User: How does an antibody grip a site that mixes positively charged side chains with hydrophobic ones, across helices and loops? The target is a Bro-N domain-containing protein: MEGQITKAFESTSIRTAWNEEEEEWYFSVVDVVGVLTESIDYQTARNYWKVLKARLKSEGFEPVTNCNQLKMKSADGKMRLTDVANTEQLLRIIQSVPSKKAEPFKMWLAQVGRERIENIAGNQKETSEKN

The starting Fv is: VH: EVQLVQSGAEVKKPGSSVKVSCKASGGTFRLYTYSWVRQAPGQGLEWMGAITPLLDTANYAQKFQGRVTITADESTSTAYMELSSLRSEDTAVYYCARLSIFSGSLDYWGQGTLVTVSS VL: NFMLTQPHSVSESPGKTVTISCTRSSGSIGSSFVQWYQQRPGSAPTTVIYMDSKRPSGVPDRFSGSIDSSSNSASLTISGLKTEDEADYYCQSGELLQIVVVFGGGTKLTVL

This is the structural model for those sequences.
């Protein structure tokens, strides 16, 4: 697992990680939910995800509710176990979140997906330079 | 089917407290958000606060902070709203309503509980 | 905090179209979803519009909702007005977990 990278959507940072074996980006679900719901702070986004996840589990949407978990760096610098989702899982989660940001976010997500494959070699150099 | 059934009307004296119940049926009680909204005679809707039992936390409108307590009992699928230090201005119909997290609206409303505060 | 301002009353004839406005006092109307509720005398409110413009199942398509960013307002429009539409109408804005909820003052619709 390569290191954690943040990617920006409309000036909001979303924590991501590249899974080399699967060749997929994984995104912090709480960060995505926070963007979609325009949550005022991280705790509000966490609470929303907790409720949404529990509801989806009760309806049998197991692939969405059985997200992978990664330890990711939180704003206070501590590493915490964090629900992460790939692009397919995120698209399903977005359908369950009433958000004015849904369509812009889907477009952003499609762009990020295209860039990861083409940019792996280039981004390693560019990523090292930026952080 | 989702139903919210509230406790019956109450007549109270100024300075006392009232506790209104809201029993939910249909669905999984702990997974939803239950709001309390009041309406004085001839007046509009006024949000008082809400609880999400799964989160074990309640949120209150600033106007009612310190006078209202909203709780939930998962064993009976019942939400409660207690309003203390009652005044004549607290005479109103008190509604509980359930948030649809997928629509963003209060789609299920209780029948309302009239609380009359009179000397 | 912000307020939602509605006209106190509106009236219109059967078959015509009425529009009820809901103006936000500070911050953008577009920052949150707007819901609309219908309330008849003696009854609890029922939702007629959610997420700015969507209708719950069972609400006729002559009810529509819209957002106007330039006037910082939401609108409920009822076309083909019927006498059964006579009711009080409330706009509401707030977060999905009901952390902050604001109702408009309400509009009495009279169908003449």
């Amino acid at each position: 697992m390569e290191g954690q990278i943040t990617k920006a959507f409309e000036s909001t940072s979303i924590r991501t990680a590249w899974n080399e074996e699967e060749e997929e980006w994984y995104f912090s679900v709480v960060d995505v939910v926070g963007v979609l719901t325009e949550s005022i702070d991280y705790q509000t986004a966490r609470n929303y995800w907790k409720v949404l996840k529990a509801r989806l589990k009760s309806e049998g949407f197991e692939p969405v509710t059985n997200c992978n978990q990664l330890k990711m760096k939180s704003a206070d610098g501590k590493m915490r176990l964090t629900d992460v989702a790939n692009t397919e899982q995120l698209l399903r989660i977005i359908q369950s979140v009433p958000s004015k940001k849904a369509e812009p976010f889907k477009m952003w997500l499609a762009q990020v997906g295209r860039e990861r494959i083409e940019n792996i070699a280039g981004n390693q150099k560019e990523t090292s330079e930026k952080n | 089917e989702v139903q919210l059934v509230q406790s019956g009307a109450e007549v109270k004296k100024p300075g006392s407290s009232v506790k209104v119940s809201c029993k939910a049926s249909g669905g999984t009680f702990r997974l939803y958000t239950y709001s309390w909204v009041r309406q004085a005679p001839g007046q509009g809707l006024e949000w008082m606060g809400a609880i999400t039992p799964l989160l074990d936390t309640a949120n209150y409108a600033q106007k009612f902070q310190g006078r209202v307590t909203i709780t939930a009992d998962e064993s009976t699928s019942t939400a409660y709203m207690e309003l203390s230090s009652l005044r004549s201005e607290d005479t109103a119909v008190y509604y509980c309503a359930r948030l649809s997290i997928f629509s963003g609206s209060l789609d299920y409303w209780g029948q309302g509980t009239l609380v009359t505060v009179s000397s | 905090n912000f307020m939602l301002t509605q006209p106190h009353s509106v009236s219109e004839s059967p078959g015509k179209t009425v529009t009820i406005s809901c103006t936000r006092s500070s911050g953008s109307i577009g920052s949150s979803f707007v819901q609309w509720y219908q309330q008849r005398p003696g009854s609890a409110p029922t939702t007629v519009i959610y997420m700015d413009s969507k209708r719950p199942s069972g609400v006729p398509d002559r009810f529509s909702g819209s957002i106007d960013s330039s006037s910082n307002s939401a609108s409920l429009t009822i076309s083909g007005l019927k006498t059964e539409d006579e009711a009080d109408y409330y706009c509401q804005s707030g977060e999905l977990l009901q952390i902050v909820v604001v109702f408009g003052g309400g509009t009495k619709l009279t169908v003449l």

Reply: It has to cover nonpolar surface while leaving each charge a partner or access to water. All structures and outcomes here are computed, with no measured affinities behind them. Numbering is sequential along the target, the heavy chain (HC) and the light chain (LC). Each design is compared with the baseline, the best so far.

User: What does LC Asp52 to Gln do in CDR-L2?

Reply: It ranks far worse. Aspartate forms a salt bridge with target Lys100, whereas with glutamine the complex cannot be modelled reliably. A neutral amide probably cannot stand in for that charge.

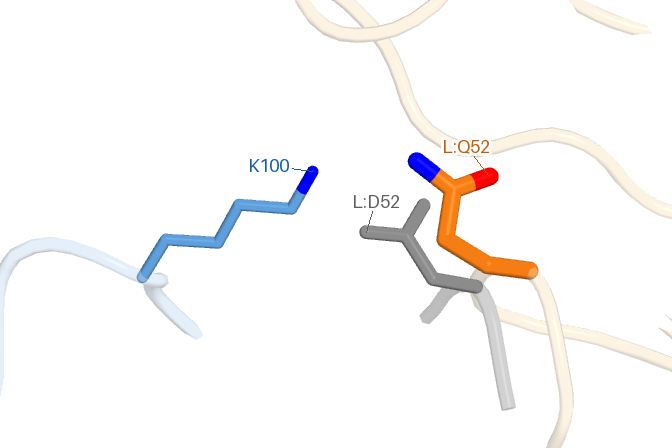
LC Asp52 to Gln beside target Lys100, with the old side chain gray, the new one orange and the target blue. These views use one predicted model apiece and draw its polar contacts as dashes; a bond that most other predictions lack is treated as absent in the text.

User: And LC Leu97 to Ala, in CDR-L3?

Reply: This replacement is predicted to be advantageous and enters the baseline. Leucine rests against target Tyr48; alanine touches both Tyr48 and Ser39. HC Ile101 gains a backbone hydrogen bond to target Tyr48, and LC Gln98 meets target Thr44. The smaller side chain may let the loop settle closer.

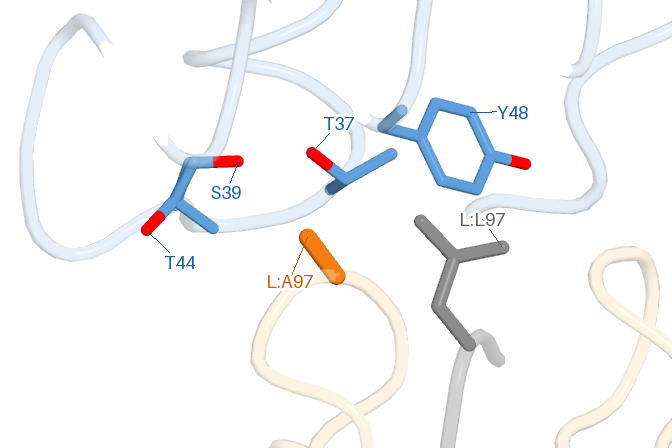
LC Leu97 to Ala near target Thr37, Ser39, Thr44 and Tyr48, with the old binder overlaid on the new pose.

User: How about HC Gly104 to Gln, in CDR-H3?

Reply: It ranks about level, so glycine stays. Glycine has no steady contact, while glutamine grazes target Pro98, and LC Leu96 picks up target Thr37. These additions bring no evident benefit.

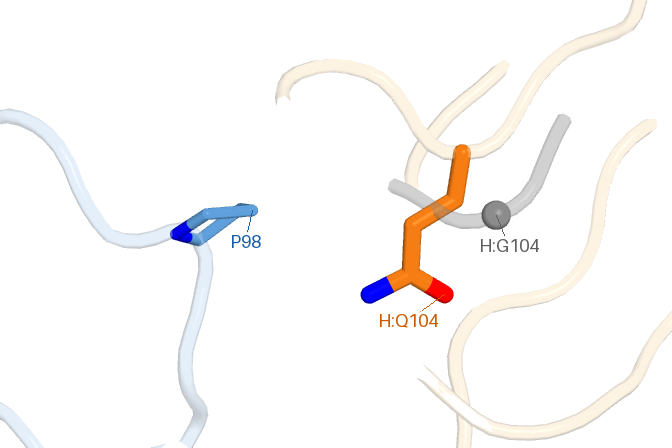
HC Gly104 to Gln beside target Pro98.

User: What happens with LC Gln98 to Thr, in CDR-L3?

Reply: The design is far inferior by the score. Glutamine hydrogen-bonds to the backbone of target Ile40 and lies against Ile40 and Thr44. Threonine yields no dependable pose, perhaps because it is too short to reach that backbone.

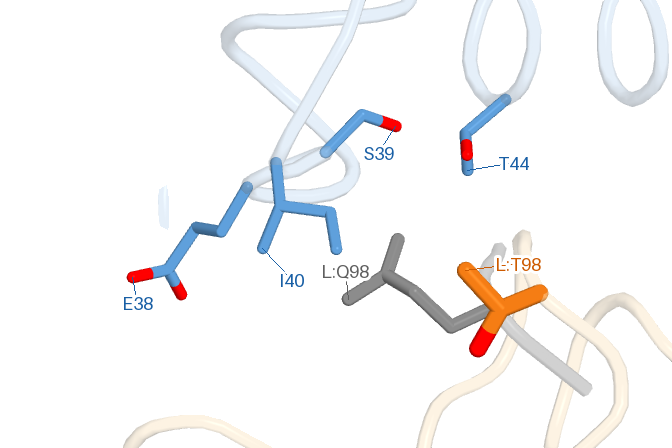
LC Gln98 to Thr with target Glu38, Ser39, Ile40 and Thr44.

User: And LC Leu96 to Phe, in the same loop?

Reply: It is predicted to be tolerated, leaving the baseline unchanged. Leucine touches target Tyr48, while phenylalanine finds no lasting partner. Some other contacts disappear, but HC Ile101 and Phe102 now pack against that tyrosine, which may compensate.

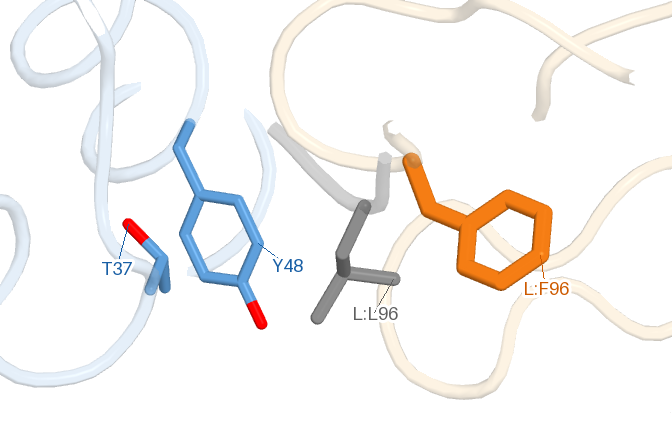
LC Leu96 to Phe with target Thr37 and Tyr48.

User: What about LC Ser32 to Asp, in CDR-L1?

Reply: This is predicted to be severely damaging. The serine's backbone hydrogen-bonds to target Lys100, and with aspartate the binder's placement becomes uncertain. An acid near lysine sounds attractive, but it might repel LC Asp52, which already pairs with that lysine.

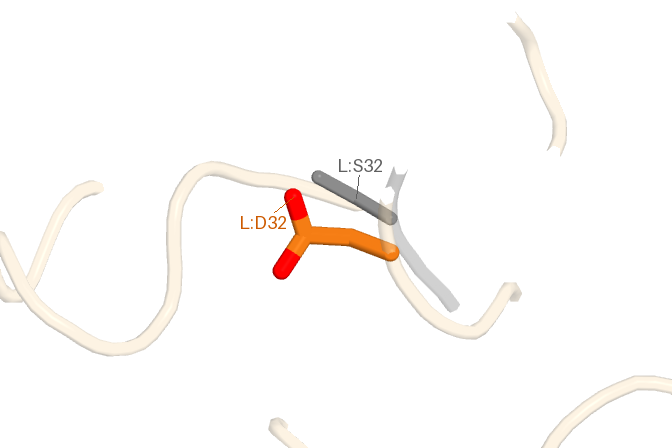
LC Ser32 to Asp, with no target residue close enough to draw.

User: How does LC Gly30 to Ala fare in that loop?

Reply: It ranks about the same and is not kept. Both residues hydrogen-bond to target Lys100 through their backbone, so there seems to be room for a methyl group.

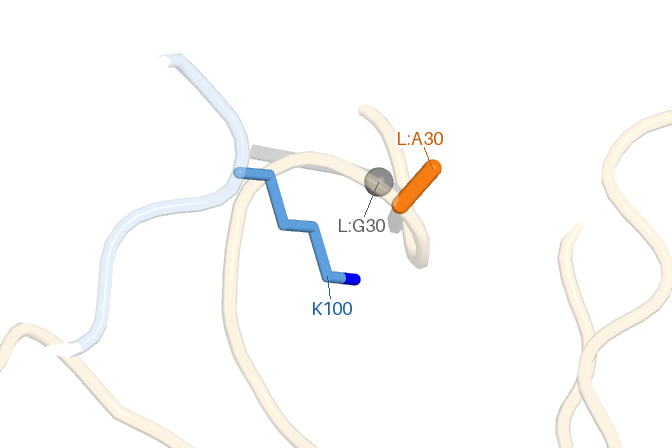
LC Gly30 to Ala beside target Lys100.

User: And HC Ser100 to Asp, in CDR-H3?

Reply: Superior by the score, this design becomes the baseline. Serine has no steady partner, but aspartate forms a salt bridge with target Arg55. Nearby packing shifts too, with HC Phe102 gaining target Tyr48 and Val51. The likely benefit is a countercharge for an arginine already flanked by the binder's hydrophobic side chains.

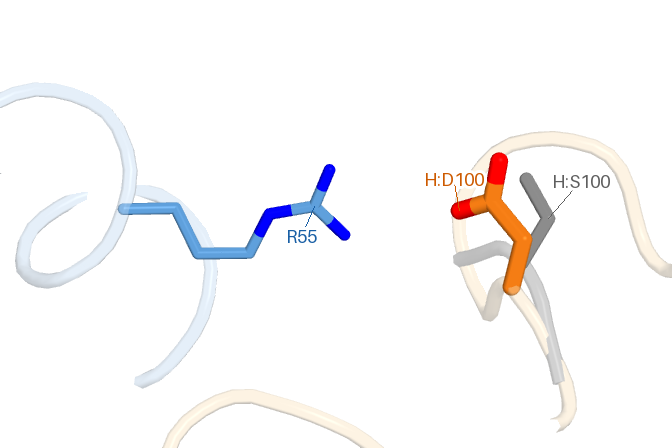
HC Ser100 to Asp beside target Arg55.

User: What does HC Leu54 to Trp do in CDR-H2?

Reply: It ranks far worse. Leucine sits against target Lys50 and Val51 on a helix, whereas tryptophan gives no convincing pose. Its indole is probably too bulky for that spot.

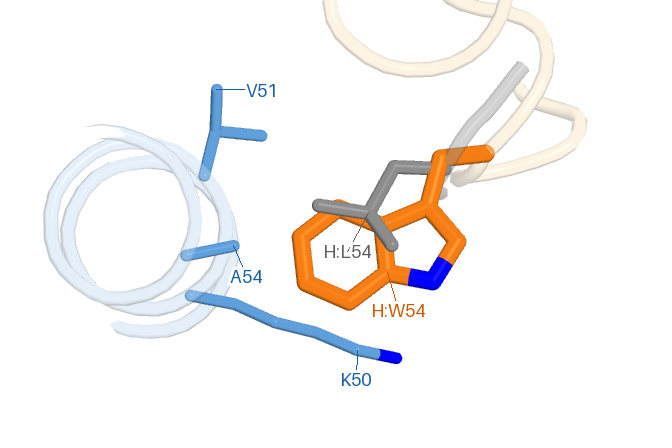
HC Leu54 to Trp with target Lys50, Val51 and Ala54.

User: How about HC Leu31 to Asp, in CDR-H1?

Reply: The replacement is predicted to be tolerated, though it is not carried forward. Leucine's packing against target Ala54 and Arg55 gives way to a salt bridge and a backbone hydrogen bond with Arg55, apparently an even trade.

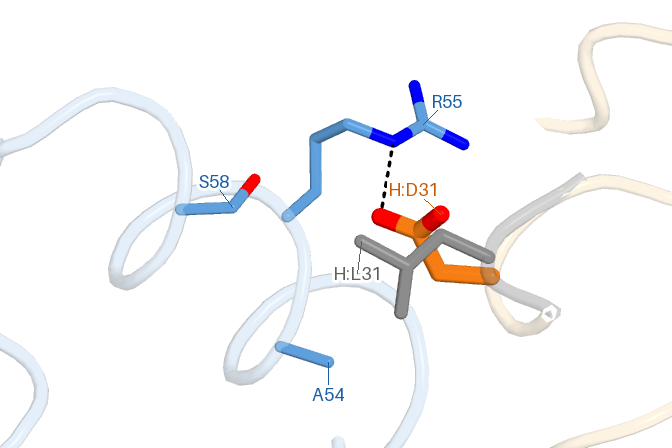
HC Leu31 to Asp with target Ala54, Arg55 and Ser58.

User: And HC Asp100 to Thr?

Reply: That design is far inferior by the score, so aspartate stays. Threonine loses the salt bridge to target Arg55 and forms nothing steady instead, while HC Phe102 loses target Val51. With both serine and threonine ranking below aspartate, charge looks like what matters.

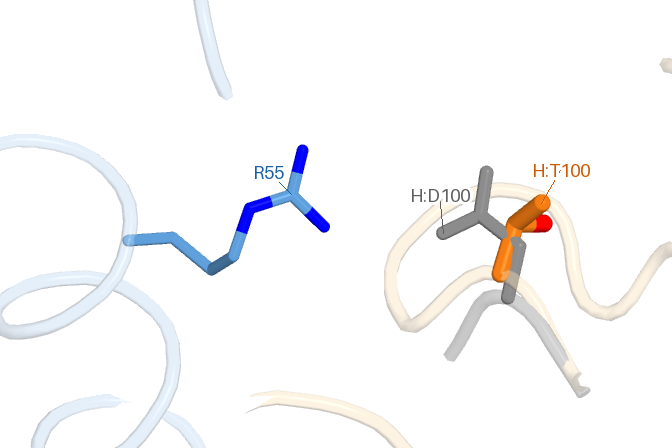
HC Asp100 to Thr beside target Arg55.

User: What does HC Gly104 to Gln do on the current baseline?

Reply: Here it ranks better and is kept. Neither residue contacts the target steadily. Elsewhere, LC Leu96 gains target Thr37, LC Ala97 trades target Ser39 for Tyr48, and HC Ile101 leaves that tyrosine. These shifts do not clearly explain the gain. Only HC Asp100 distinguishes this design from the earlier Gln104 one, suggesting that the replacement's value depends on its neighbours.

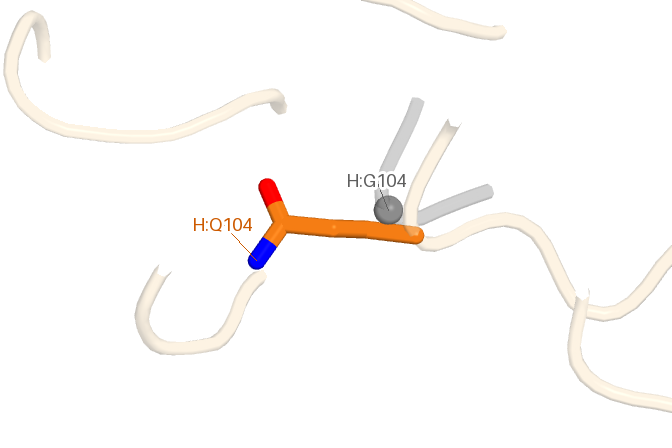
HC Gly104 to Gln, with no target residue close enough to draw.

User: And HC Leu54 to Ser?

Reply: It is predicted to be strongly damaging. Serine makes a backbone hydrogen bond to target Lys50 but gives up leucine's packing against Lys50 and Val51. Together with tryptophan, this points to a need for a medium-sized hydrophobic side chain.

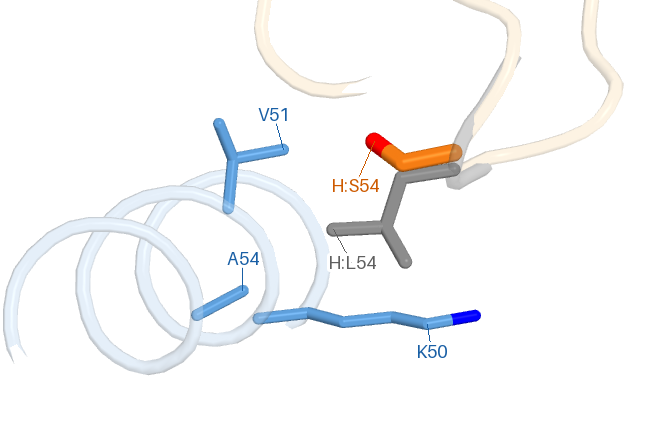
HC Leu54 to Ser with target Lys50, Val51 and Ala54.

User: What about LC Asp52 to Glu?

Reply: The ranking hardly moves, and aspartate remains. Glutamate preserves the salt bridge to target Lys100, although LC Ser32 and Phe33 lose their contacts with that lysine. Since similarly sized glutamine ranks far worse, charge appears to count more than length.

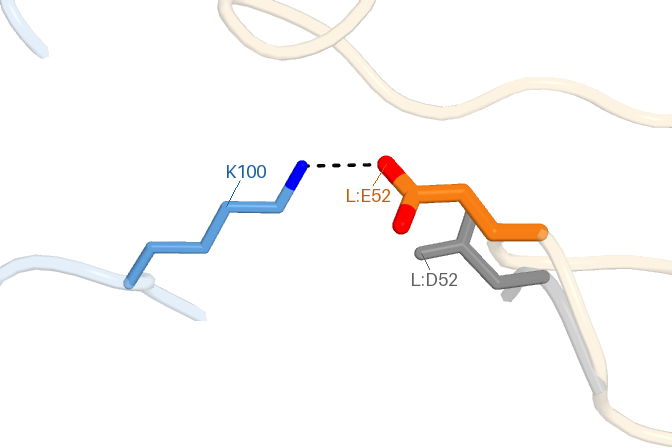
LC Asp52 to Glu beside target Lys100.

User: How does HC Leu55 to Gln fare in CDR-H2?

Reply: It ranks far worse. Leucine covers target Asn47, Lys50 and Val51. Glutamine retains Asn47 and Val51 and hydrogen-bonds to the Asn47 backbone, but loses Lys50. The new bond probably fails to repay the cost of stripping water from an amide.

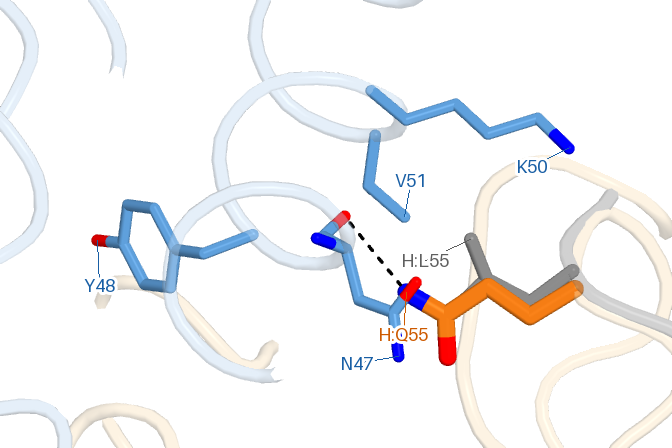
HC Leu55 to Gln with target Asn47, Tyr48, Lys50 and Val51.

User: And LC Leu96 to Arg?

Reply: Arginine is predicted to be tolerated, without displacing the baseline. Like leucine, it touches target Thr37, and it adds a hydrogen bond to the backbone of target Pro98. That may be offset by LC Ser32 losing its bond to target Lys100 and LC Ala97 leaving target Thr37.

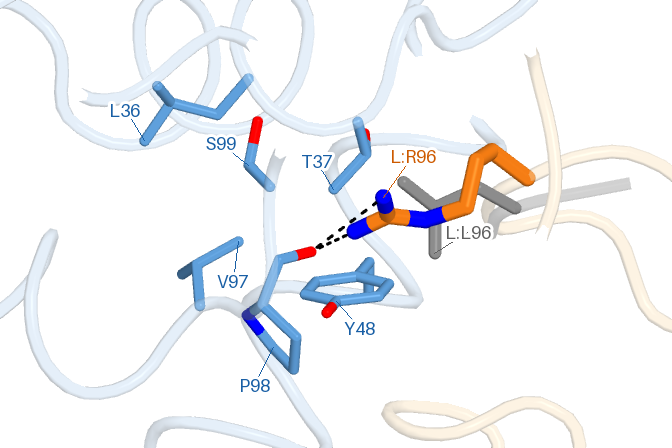
LC Leu96 to Arg with target residues including Thr37, Tyr48 and Pro98.

User: What about LC Glu95 to Ser, in CDR-L3?

Reply: This design is superior by the score and becomes the baseline. Neither residue has a steady target contact, so the effect is presumably indirect. HC Ile101 gains target Leu52, HC Gln104 meets target Pro98, and HC Phe102 exchanges target Tyr48, Val51 and Pro98 for Leu56. A small neutral residue may let CDR-H3 reseat, though the contacts leave the cause open.

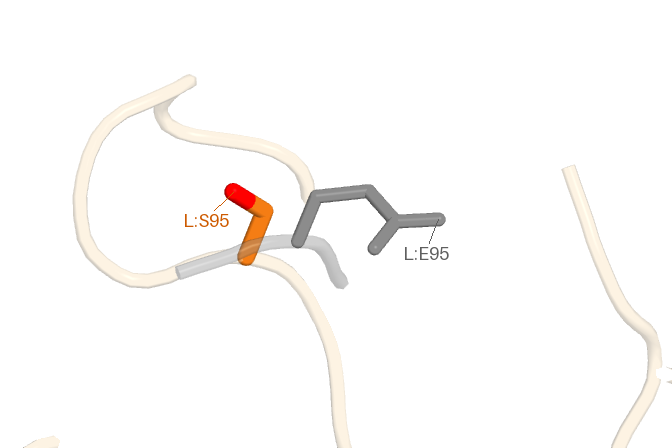
LC Glu95 to Ser, with no target residue close enough to draw.

User: Which design is best overall?

Reply: The one combining HC Ser100 to Asp, HC Gly104 to Gln, LC Glu95 to Ser and LC Leu97 to Ala. It ranks far better than the start, with a confidently predicted interface: VH: EVQLVQSGAEVKKPGSSVKVSCKASGGTFRLYTYSWVRQAPGQGLEWMGAITPLLDTANYAQKFQGRVTITADESTSTAYMELSSLRSEDTAVYYCARLDIFSQSLDYWGQGTLVTVSS VL: NFMLTQPHSVSESPGKTVTISCTRSSGSIGSSFVQWYQQRPGSAPTTVIYMDSKRPSGVPDRFSGSIDSSSNSASLTISGLKTEDEADYYCQSGSLAQIVVVFGGGTKLTVL

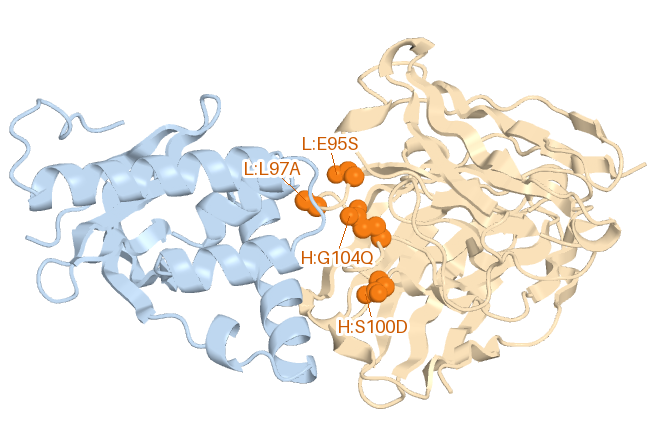
The final complex, with the target pale blue, the binder pale orange and side chains differing from the start as orange spheres.

User: What does this target want from a binder?

Reply: The predictions favor acidic partners for two target charges: HC Asp100 for target Arg55, and Asp or Glu at LC position 52 for target Lys100, which the LC Gly30 and Ser32 backbones also hold.

They favor hydrophobic cover on the helical surface, with HC Leu54 and Leu55 over target Lys50 and Val51, and a long polar side chain, LC Gln98, reaching the target Ile40 backbone. HC Tyr32, Ile101 and Phe102 and LC Phe33 and Met51 supply further packing, though none is varied here. Small residues are preferred at LC positions 95 and 97, as is HC Gln104 alongside HC Asp100, while HC position 31 and LC positions 30 and 96 have some latitude.

The predictions argue against neutralizing either acid, putting aspartate at LC position 32, shortening LC Gln98, making either CDR-H2 leucine polar, or crowding HC position 54 with a large ring.